Client: The target is a CRM domain-containing protein from Staphylococcus: MLTGKQNRYLRSLAHNIDPIFQIGKAGINDNMIAQIDDTLENRELIKIHVLQNNFDDKNELASTLSDATKSEVVQVIGSMIVIYRESVDNKEITLP

The starting minibinder is: QSEEEEEEERQVRSLARVMFTNYLDRGSLPASLVEAQIENQALDPAAIRRFRAYLDALIRRAQ

Predicted complex (target, then binder):
Amino acid sequence: MLTGKQNRYLRSLAHNIDPIFQIGKAGINDNMIAQIDDTLENRELIKIHVLQNNFDDKNELASTLSDATKSEVVQVIGSMIVIYRESVDNKEITLP
Amino acid sequence: QSEEEEEEERQVRSLARVMFTNYLDRGSLPASLVEAQIENQALDPAAIRRFRAYLDALIRRAQ
Repeated sequence: MLTGKQNRYLRSLAHNIDPIFQIGKAGINDNMIAQIDDTLENRELIKIHVLQNNFDDKNELASTLSDATKSEVVQVIGSMIVIYRESVDNKEITLP
Repeated sequence: QSEEEEEEERQVRSLARVMFTNYLDRGSLPASLVEAQIENQALDPAAIRRFRAYLDALIRRAQ
């Protein structure tokens, strides 16, 4: 569980990153979860773009991703979901 | 020219940019990642061809 200070720090970092996954109308499947899981281990903080043709509740999508990848939801804003997970072997982000 | 065709074109271009960001971040672009993203988008073969063309163009400009 992220503290308020930690969350604010991660949001500031997320401002400068581009999305590296896109969720379309097919939603989330196991293959996508596997790719996100691998990417979190390498990058820790990632941004996901949810297309306008996906009508799912973005908070529910974020919760689904967080549960499946054991990550923390940093931000859900506009069409973007930001999640974080500390890397085991590739830690780069030091939380305050 | 339909609204649906315009949305598909936006989806295709957006996916190409997302995959290009992965390329820049990783220094390469794993085929398994690209195929997973294509599958998630439910694109028909013509749209997939356009996606690949856009992505190739982005990568070529970066080289």

Consultant: All the structures and binding outcomes we discuss are computed predictions, not measurements.

Client: Evaluate Gln11Thr: better binder, worse binder, or equivalent?

Consultant: Equivalent, by prediction. In the binder's first helix, threonine keeps glutamine's backbone hydrogen bond to target Gln22 and its contact with target Leu51. A backbone bond needs no particular side chain, which may explain the tolerance. The starting design remains the incumbent, our best so far.

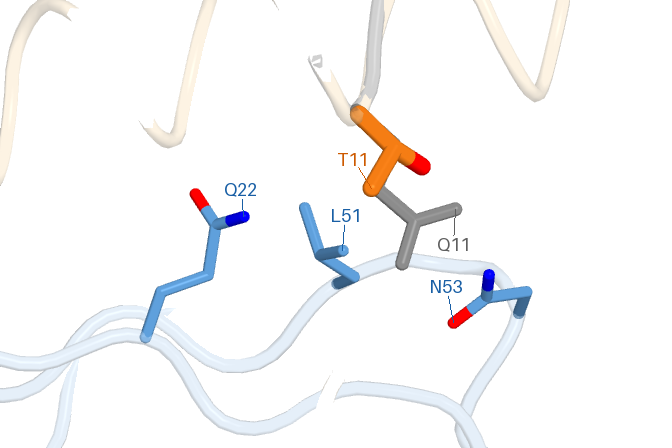
Gln11Thr, with the old side chain gray, the new one orange, and target Gln22, Leu51 and Asn53 blue. Here and below, any dashes link polar atoms that lie close in one sampled model; the text counts only contacts that most of the models share.

Client: Might Arg26Tyr + Leu33Ala + Gln41Met be expected to bind more poorly?

Consultant: Yes, far poorer binding is expected. In the incumbent, Arg26 hydrogen-bonds to target Thr39, Leu33 rests against target Phe21 and Gln35, and Gln41 bonds to the backbone and side chain of target Gln22. The mutant cannot be placed reliably, and no single replacement can be blamed.

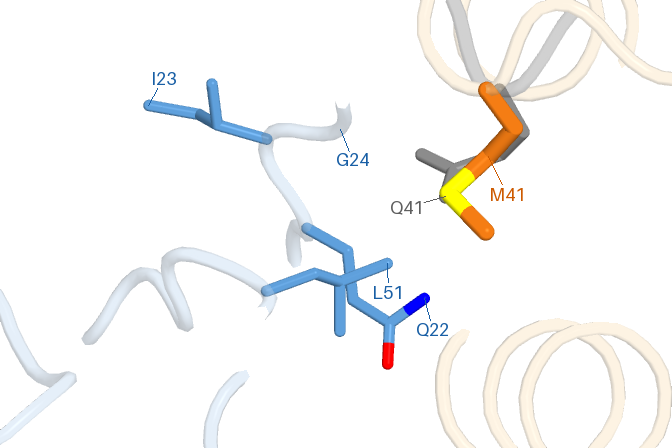
Gln41Met beside target Gln22, Ile23, Gly24 and Leu51.

Client: Can you tell me how binding shifts, if at all, with Asn22Tyr?

Consultant: It is predicted to shift downward. Binder Asn22, in the first helix, touches target Ile20 and hydrogen-bonds to its backbone. With tyrosine, the binding arrangement becomes uncertain. A bulky ring probably cannot stand in for an amide reaching toward the target's main chain.

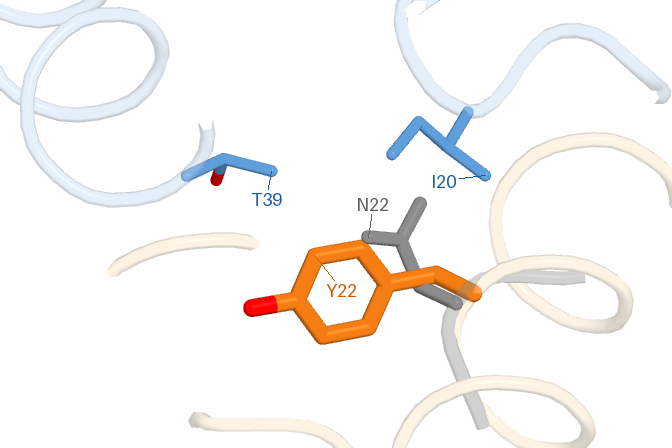
Asn22Tyr near target Ile20 and Thr39.

Client: Is Asn40Asp better, worse, or equivalent?

Consultant: Worse, as modelled. Asn40, in the binder's second helix, hydrogen-bonds to the backbone of target Gly24 and Gly27 and touches Met32. Aspartate keeps these and adds contacts with target Ile23 and Ala26, so the contacts don't explain the decline. Enclosing a negative charge against this loop may be costly.

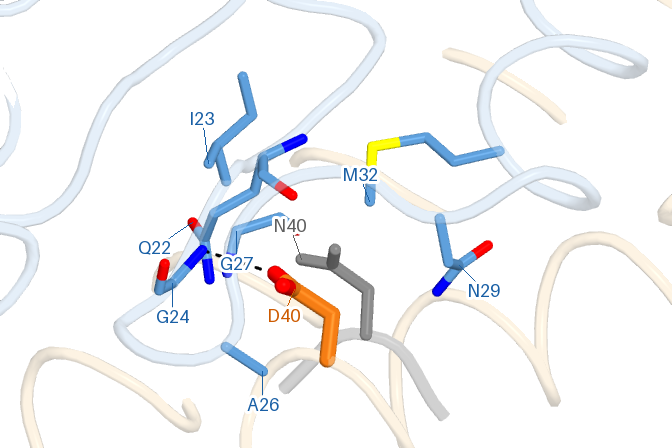
Asn40Asp among target Ile23, Gly24, Ala26, Gly27 and Met32.

Client: Might Val18Ile + Leu33Tyr + Glu39Gln bind more poorly?

Consultant: Yes, poorer binding is expected. Binder Ile18 keeps valine's contacts with target Pro19, Ile20 and Phe21 and also reaches Gln22 and His49. However, binder Tyr33 only grazes the surface where leucine sat snugly, and Gln39 loses glutamate's hydrogen bond to target Asn31. The losses may outweigh the additions, though their effects cannot be separated.

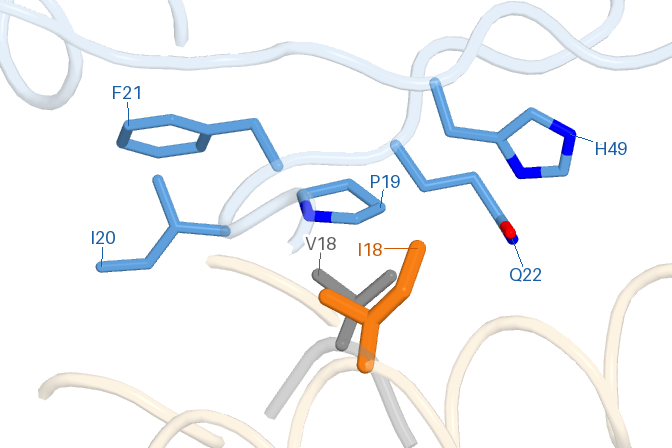
Val18Ile with target Pro19, Ile20, Phe21, Gln22 and His49.

Client: How does binding shift, if at all, with Val18Ala + Asn40Arg + Ala42Gly?

Consultant: Sharply downward in the prediction, leaving no dependable complex. In the binder, Ala18 offers less hydrophobic surface, Arg40 may crowd the loop that asparagine bonded to, and Gly42 may loosen a binder loop that only brushed target Lys25. Any of these could contribute.

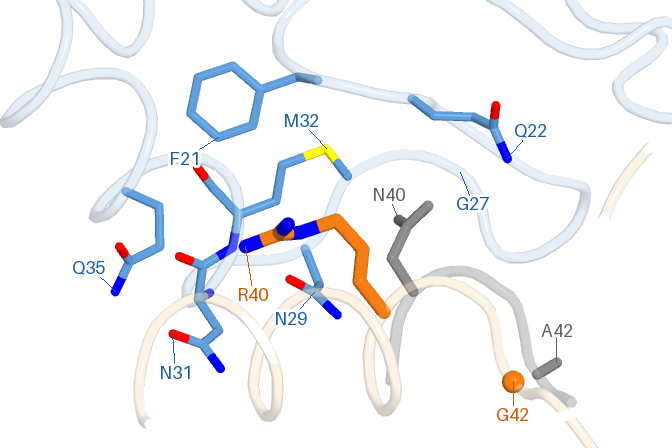
Asn40Arg + Ala42Gly laid onto the incumbent's pose, with target Phe21, Gly27, Asn29 and Met32.

Client: Evaluate Ser32Lys + Gln41Asn: better, worse, or equivalent?

Consultant: A better predicted binder, and the new incumbent. Both replacements lie in the second helix. Lys32, like serine, hardly meets target Gln35, while Asn41 preserves glutamine's hydrogen bonds to target Gln22. The shorter amide might hold those bonds with less flexibility, but the contacts show no clear cause, and neither replacement earns the credit alone.

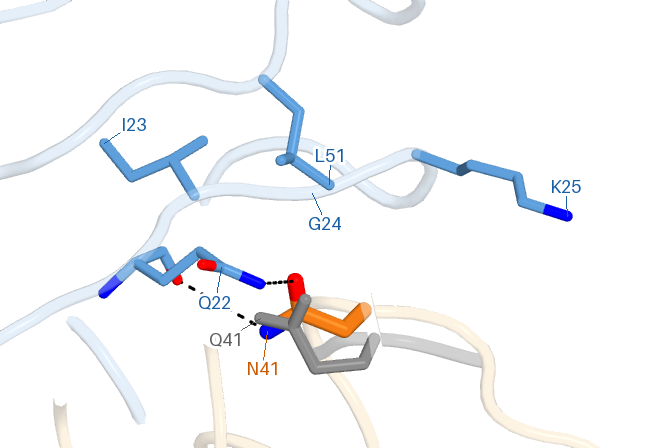
Gln41Asn beside target Gln22, Ile23, Gly24, Lys25 and Leu51.

Client: Might Asn40Ser be expected to bind more poorly?

Consultant: No; it is predicted to bind far better, and it joins the incumbent. Serine retains the hydrogen bonds to the backbone of target Gly24, Ala26 and Gly27, gives up contact with Ile23 and Met32, and adds a main-chain bond with Lys25. Nearby, binder Ala36 gains a backbone hydrogen bond to target Asn29 and contact with Met32, and binder Glu39 meets target Asn29. The small, neutral side chain plausibly lets the helix settle closer to the loop.

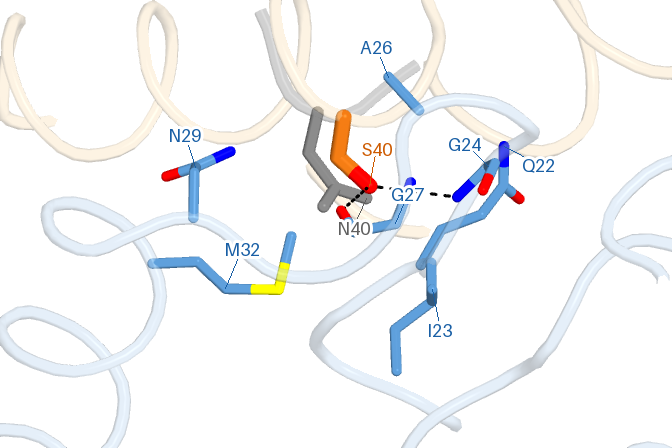
Asn40Ser among target Gly24, Ala26, Gly27, Asn29 and Met32.

Client: Can you tell me how binding shifts with Leu15Thr + Asn22Ile?

Consultant: Far downward, as computed, with no trustworthy placement. Binder Leu15 had leaned on target Gln22, and threonine has less reach. Isoleucine cannot reproduce the side-chain hydrogen bond from binder Asn22 to target Ile20. Either replacement could unsettle the first helix's hold.

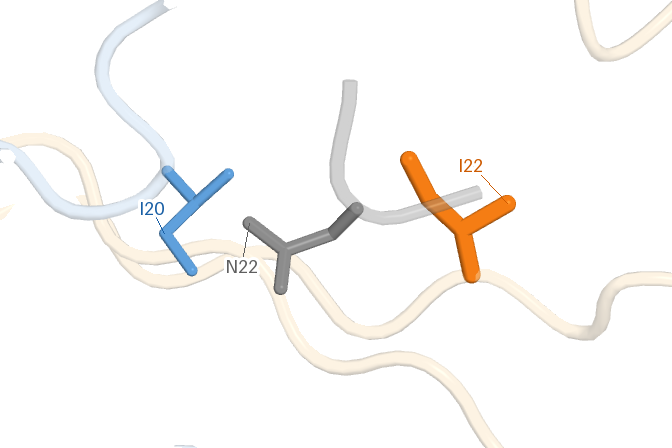
Asn22Ile laid onto the incumbent's pose beside target Ile20.

Client: Is Thr21Leu + Lys32Glu better, worse, or equivalent?

Consultant: Equivalent in the prediction, so neither is kept. Binder residue 21 trades contact with target Ile20 for Asp18, and some neighboring contacts lapse, including binder Ser14's bond to target His49. Binder residue 32 still only skims target Gln35, which may be why reversing its charge is tolerated.

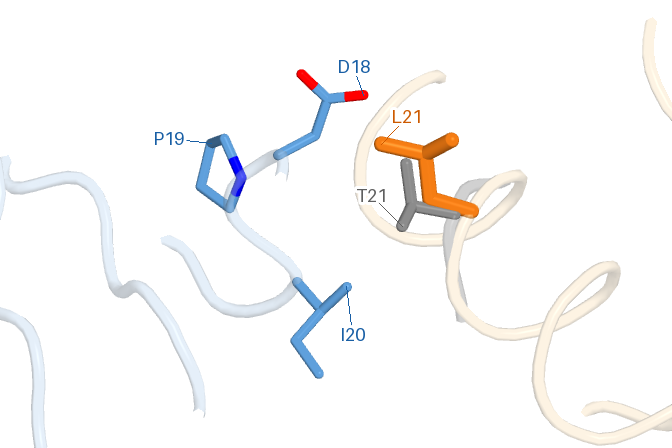
Thr21Leu near target Asp18, Pro19 and Ile20.

Client: Might Val18Thr bind more poorly?

Consultant: Yes, poorer binding is expected. Threonine still meets target Ile20 and Phe21 and adds a hydrogen bond to Gln22, but leaves Pro19. Binder Asn41 loses its bond to the backbone of target Gln22, and binder Ser14 its bond to target His49. A hydroxyl in place of a methyl probably suits this hydrophobic patch poorly.

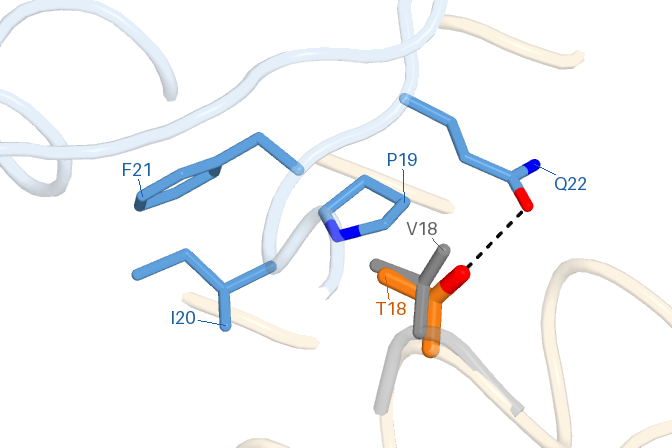
Val18Thr against target Pro19, Ile20, Phe21 and Gln22.

Client: How does binding shift, if at all, with Thr21Arg?

Consultant: It doesn't shift appreciably in the prediction, so the incumbent stands. Arginine keeps threonine's contact with target Ile20 and adds a salt bridge to Asp18. Surface salt bridges often yield little because water already stabilizes both charges, and that may apply here.

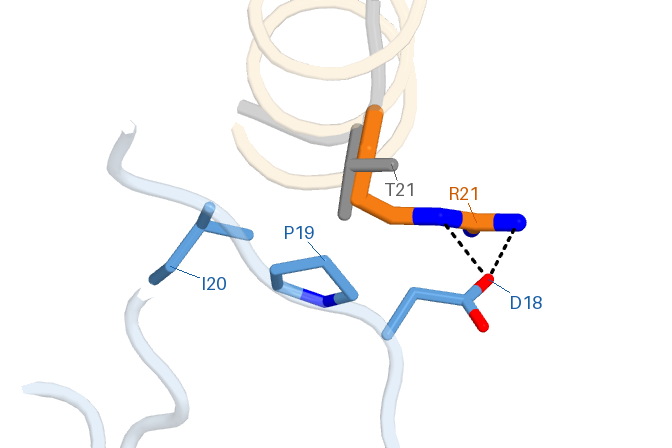
Thr21Arg near target Asp18, Pro19 and Ile20.

Client: Evaluate Leu15Gln + Ser40Val: better, worse, or equivalent?

Consultant: A much worse predicted binder, without a convincing bound arrangement. Valine puts a branched hydrocarbon where serine's hydroxyl bonded to the target loop, and glutamine makes the leucine contact with target Gln22 polar. Losing the hydroxyl is a plausible cause, but this mutant doesn't isolate it.

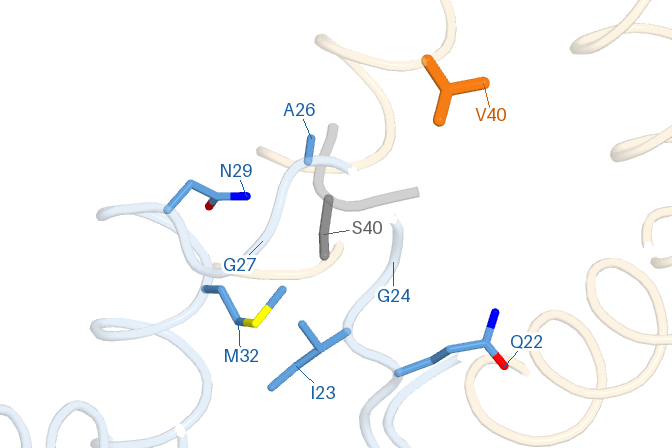
Ser40Val laid onto the incumbent's pose, with target Gly24, Ala26, Gly27 and Met32.

Client: Might Leu33His be expected to bind more poorly?

Consultant: Yes, far poorer binding is expected. Histidine still lies against target Phe21 and Gln35. Elsewhere, binder Asn41 loses its packing against target Gln22, while binder Arg26 gains a salt bridge to target Asp38. These changes hardly explain so large a drop. I infer that a polar ring fits this spot less well than leucine's pliable hydrocarbon.

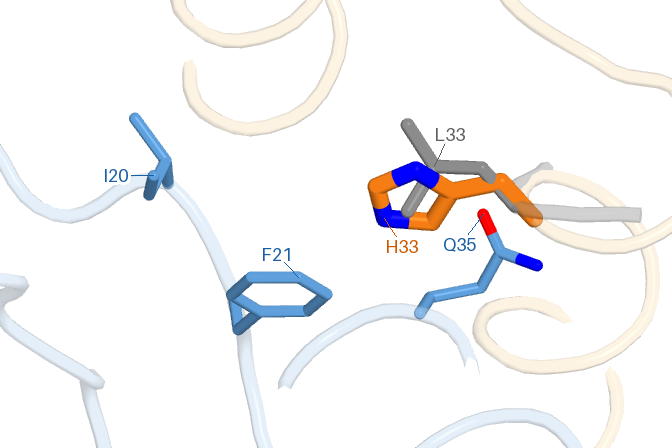
Leu33His beside target Ile20, Phe21 and Gln35.

Client: Can you tell me how binding shifts with Thr21Arg + Asn22Gln + Ala31Pro?

Consultant: It is predicted to shift upward, and all three enter the incumbent. Binder Arg21 touches target Asp18 as well as Ile20 and hydrogen-bonds to the backbone of Pro19. Binder Gln22 preserves asparagine's bond to target Ile20. Pro31 makes no lasting target contact, though it might stiffen the start of the binder's second helix.

Binder Gln11 gains a hydrogen bond to target Asn53, and binder Arg26 a salt bridge to target Asp38, while Ser14 and Val18 let go of target His49 and Pro19, respectively. Since Thr21Arg alone is neutral, the gain probably needs at least one of its companions.

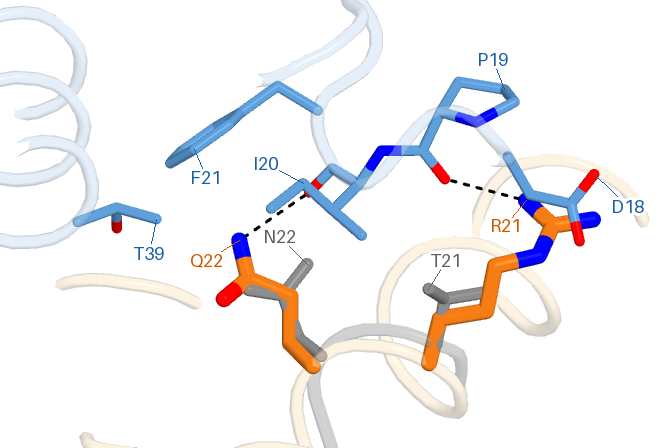
Thr21Arg + Asn22Gln with target Asp18, Pro19, Ile20, Phe21 and Thr39.

Client: Is Val18Thr + Glu35Gln + Ala57Glu better, worse, or equivalent?

Consultant: Worse, as modelled. Thr18 meets target Ile20 and Phe21 as valine does, and binder Glu39 loses touch with target Asn29. Binder positions 35 and 57, in the second and third helices, have no persistent target contact before or after. Val18Thr is the likeliest cause, given its earlier result.

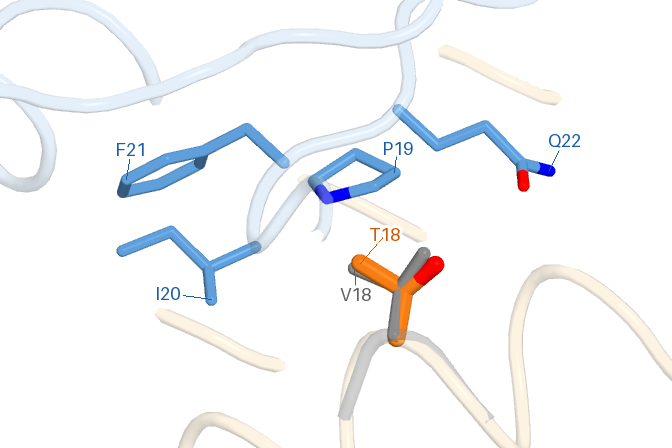
Val18Thr with target Pro19, Ile20, Phe21 and Gln22.

Client: Might Arg17Glu + Val18Thr bind more poorly?

Consultant: Yes, that is the prediction. Neither side chain at binder position 17 engages the target steadily. Thr18 adds a hydrogen bond to target Gln22, but binder Gln11 and Asn41 lose bonds to that residue, and Gln11 leaves target Leu51. New backbone bonds from binder Ser14 and Asp25 apparently don't compensate.

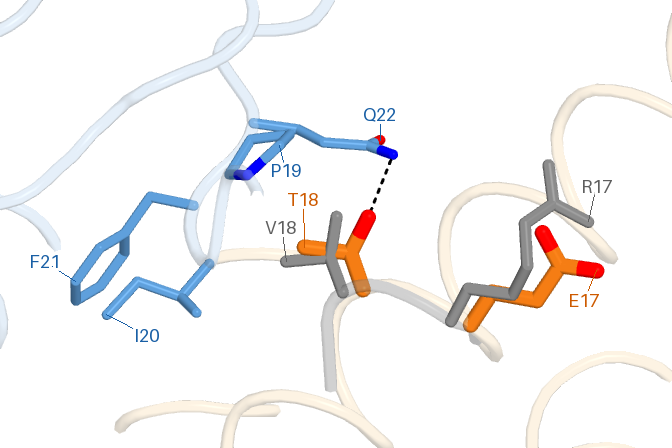
Arg17Glu + Val18Thr near target Pro19, Ile20, Phe21 and Gln22.

Client: How does binding shift, if at all, with Val18Thr alone on this incumbent?

Consultant: Downward, by prediction, so valine stays. Contact with target Ile20 and Phe21 persists, yet binder Gln11 and Asn41 again lose hydrogen bonds to target Gln22. Threonine is nearly valine's shape, which points to polarity as the problem.

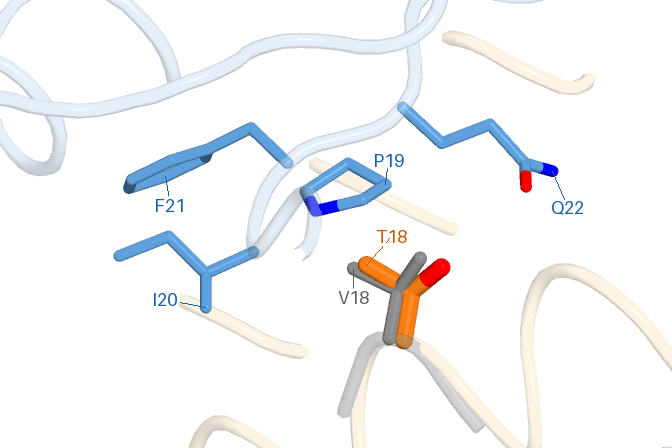
Val18Thr beside target Pro19, Ile20, Phe21 and Gln22.

Client: Which design comes out best overall?

Consultant: The one carrying Thr21Arg + Asn22Gln + Ala31Pro + Ser32Lys + Asn40Ser + Gln41Asn, which is predicted to bind far better than the start and has a confidently modelled interface: QSEEEEEEERQVRSLARVMFRQYLDRGSLPPKLVEAQIESNALDPAAIRRFRAYLDALIRRAQ

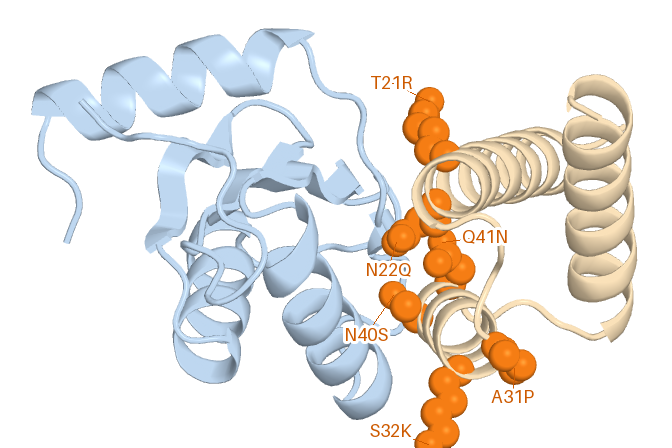
The whole final complex, with the target pale blue, the binder pale orange, and side chains that differ from the start as orange spheres.

Client: What does this target want from a binder?

Consultant: The predictions favor hydrogen bonds to its backbone from Pro19 through Gly27. The clearest preference is for small, neutral serine at binder position 40, against the target's glycine-containing loop. Amides serve along the rest: binder Gln22 bonds to target Ile20, and binder Gln37 and Asn41 to target Gln22, which binder Gln11, Ser14 and Leu15 also contact.

They also favor aliphatic side chains around target Phe21, supplied by binder Val18 and Leu33. Binder Asp25 and Arg26 pair with target Arg43 and Asp38, although no mutant isolates their worth. Binder positions 11, 21 and 32 tolerate the alternatives tried.

The predictions argue against polar replacements at binder positions 18 and 33, aspartate at 40, and tyrosine at 22. Arginine or valine at 40, isoleucine at 22, and replacing Leu15 are suspect too, though seen only in combinations. Extra contacts alone do not ensure better predicted binding: each side chain's size and polarity must also suit the surface it meets.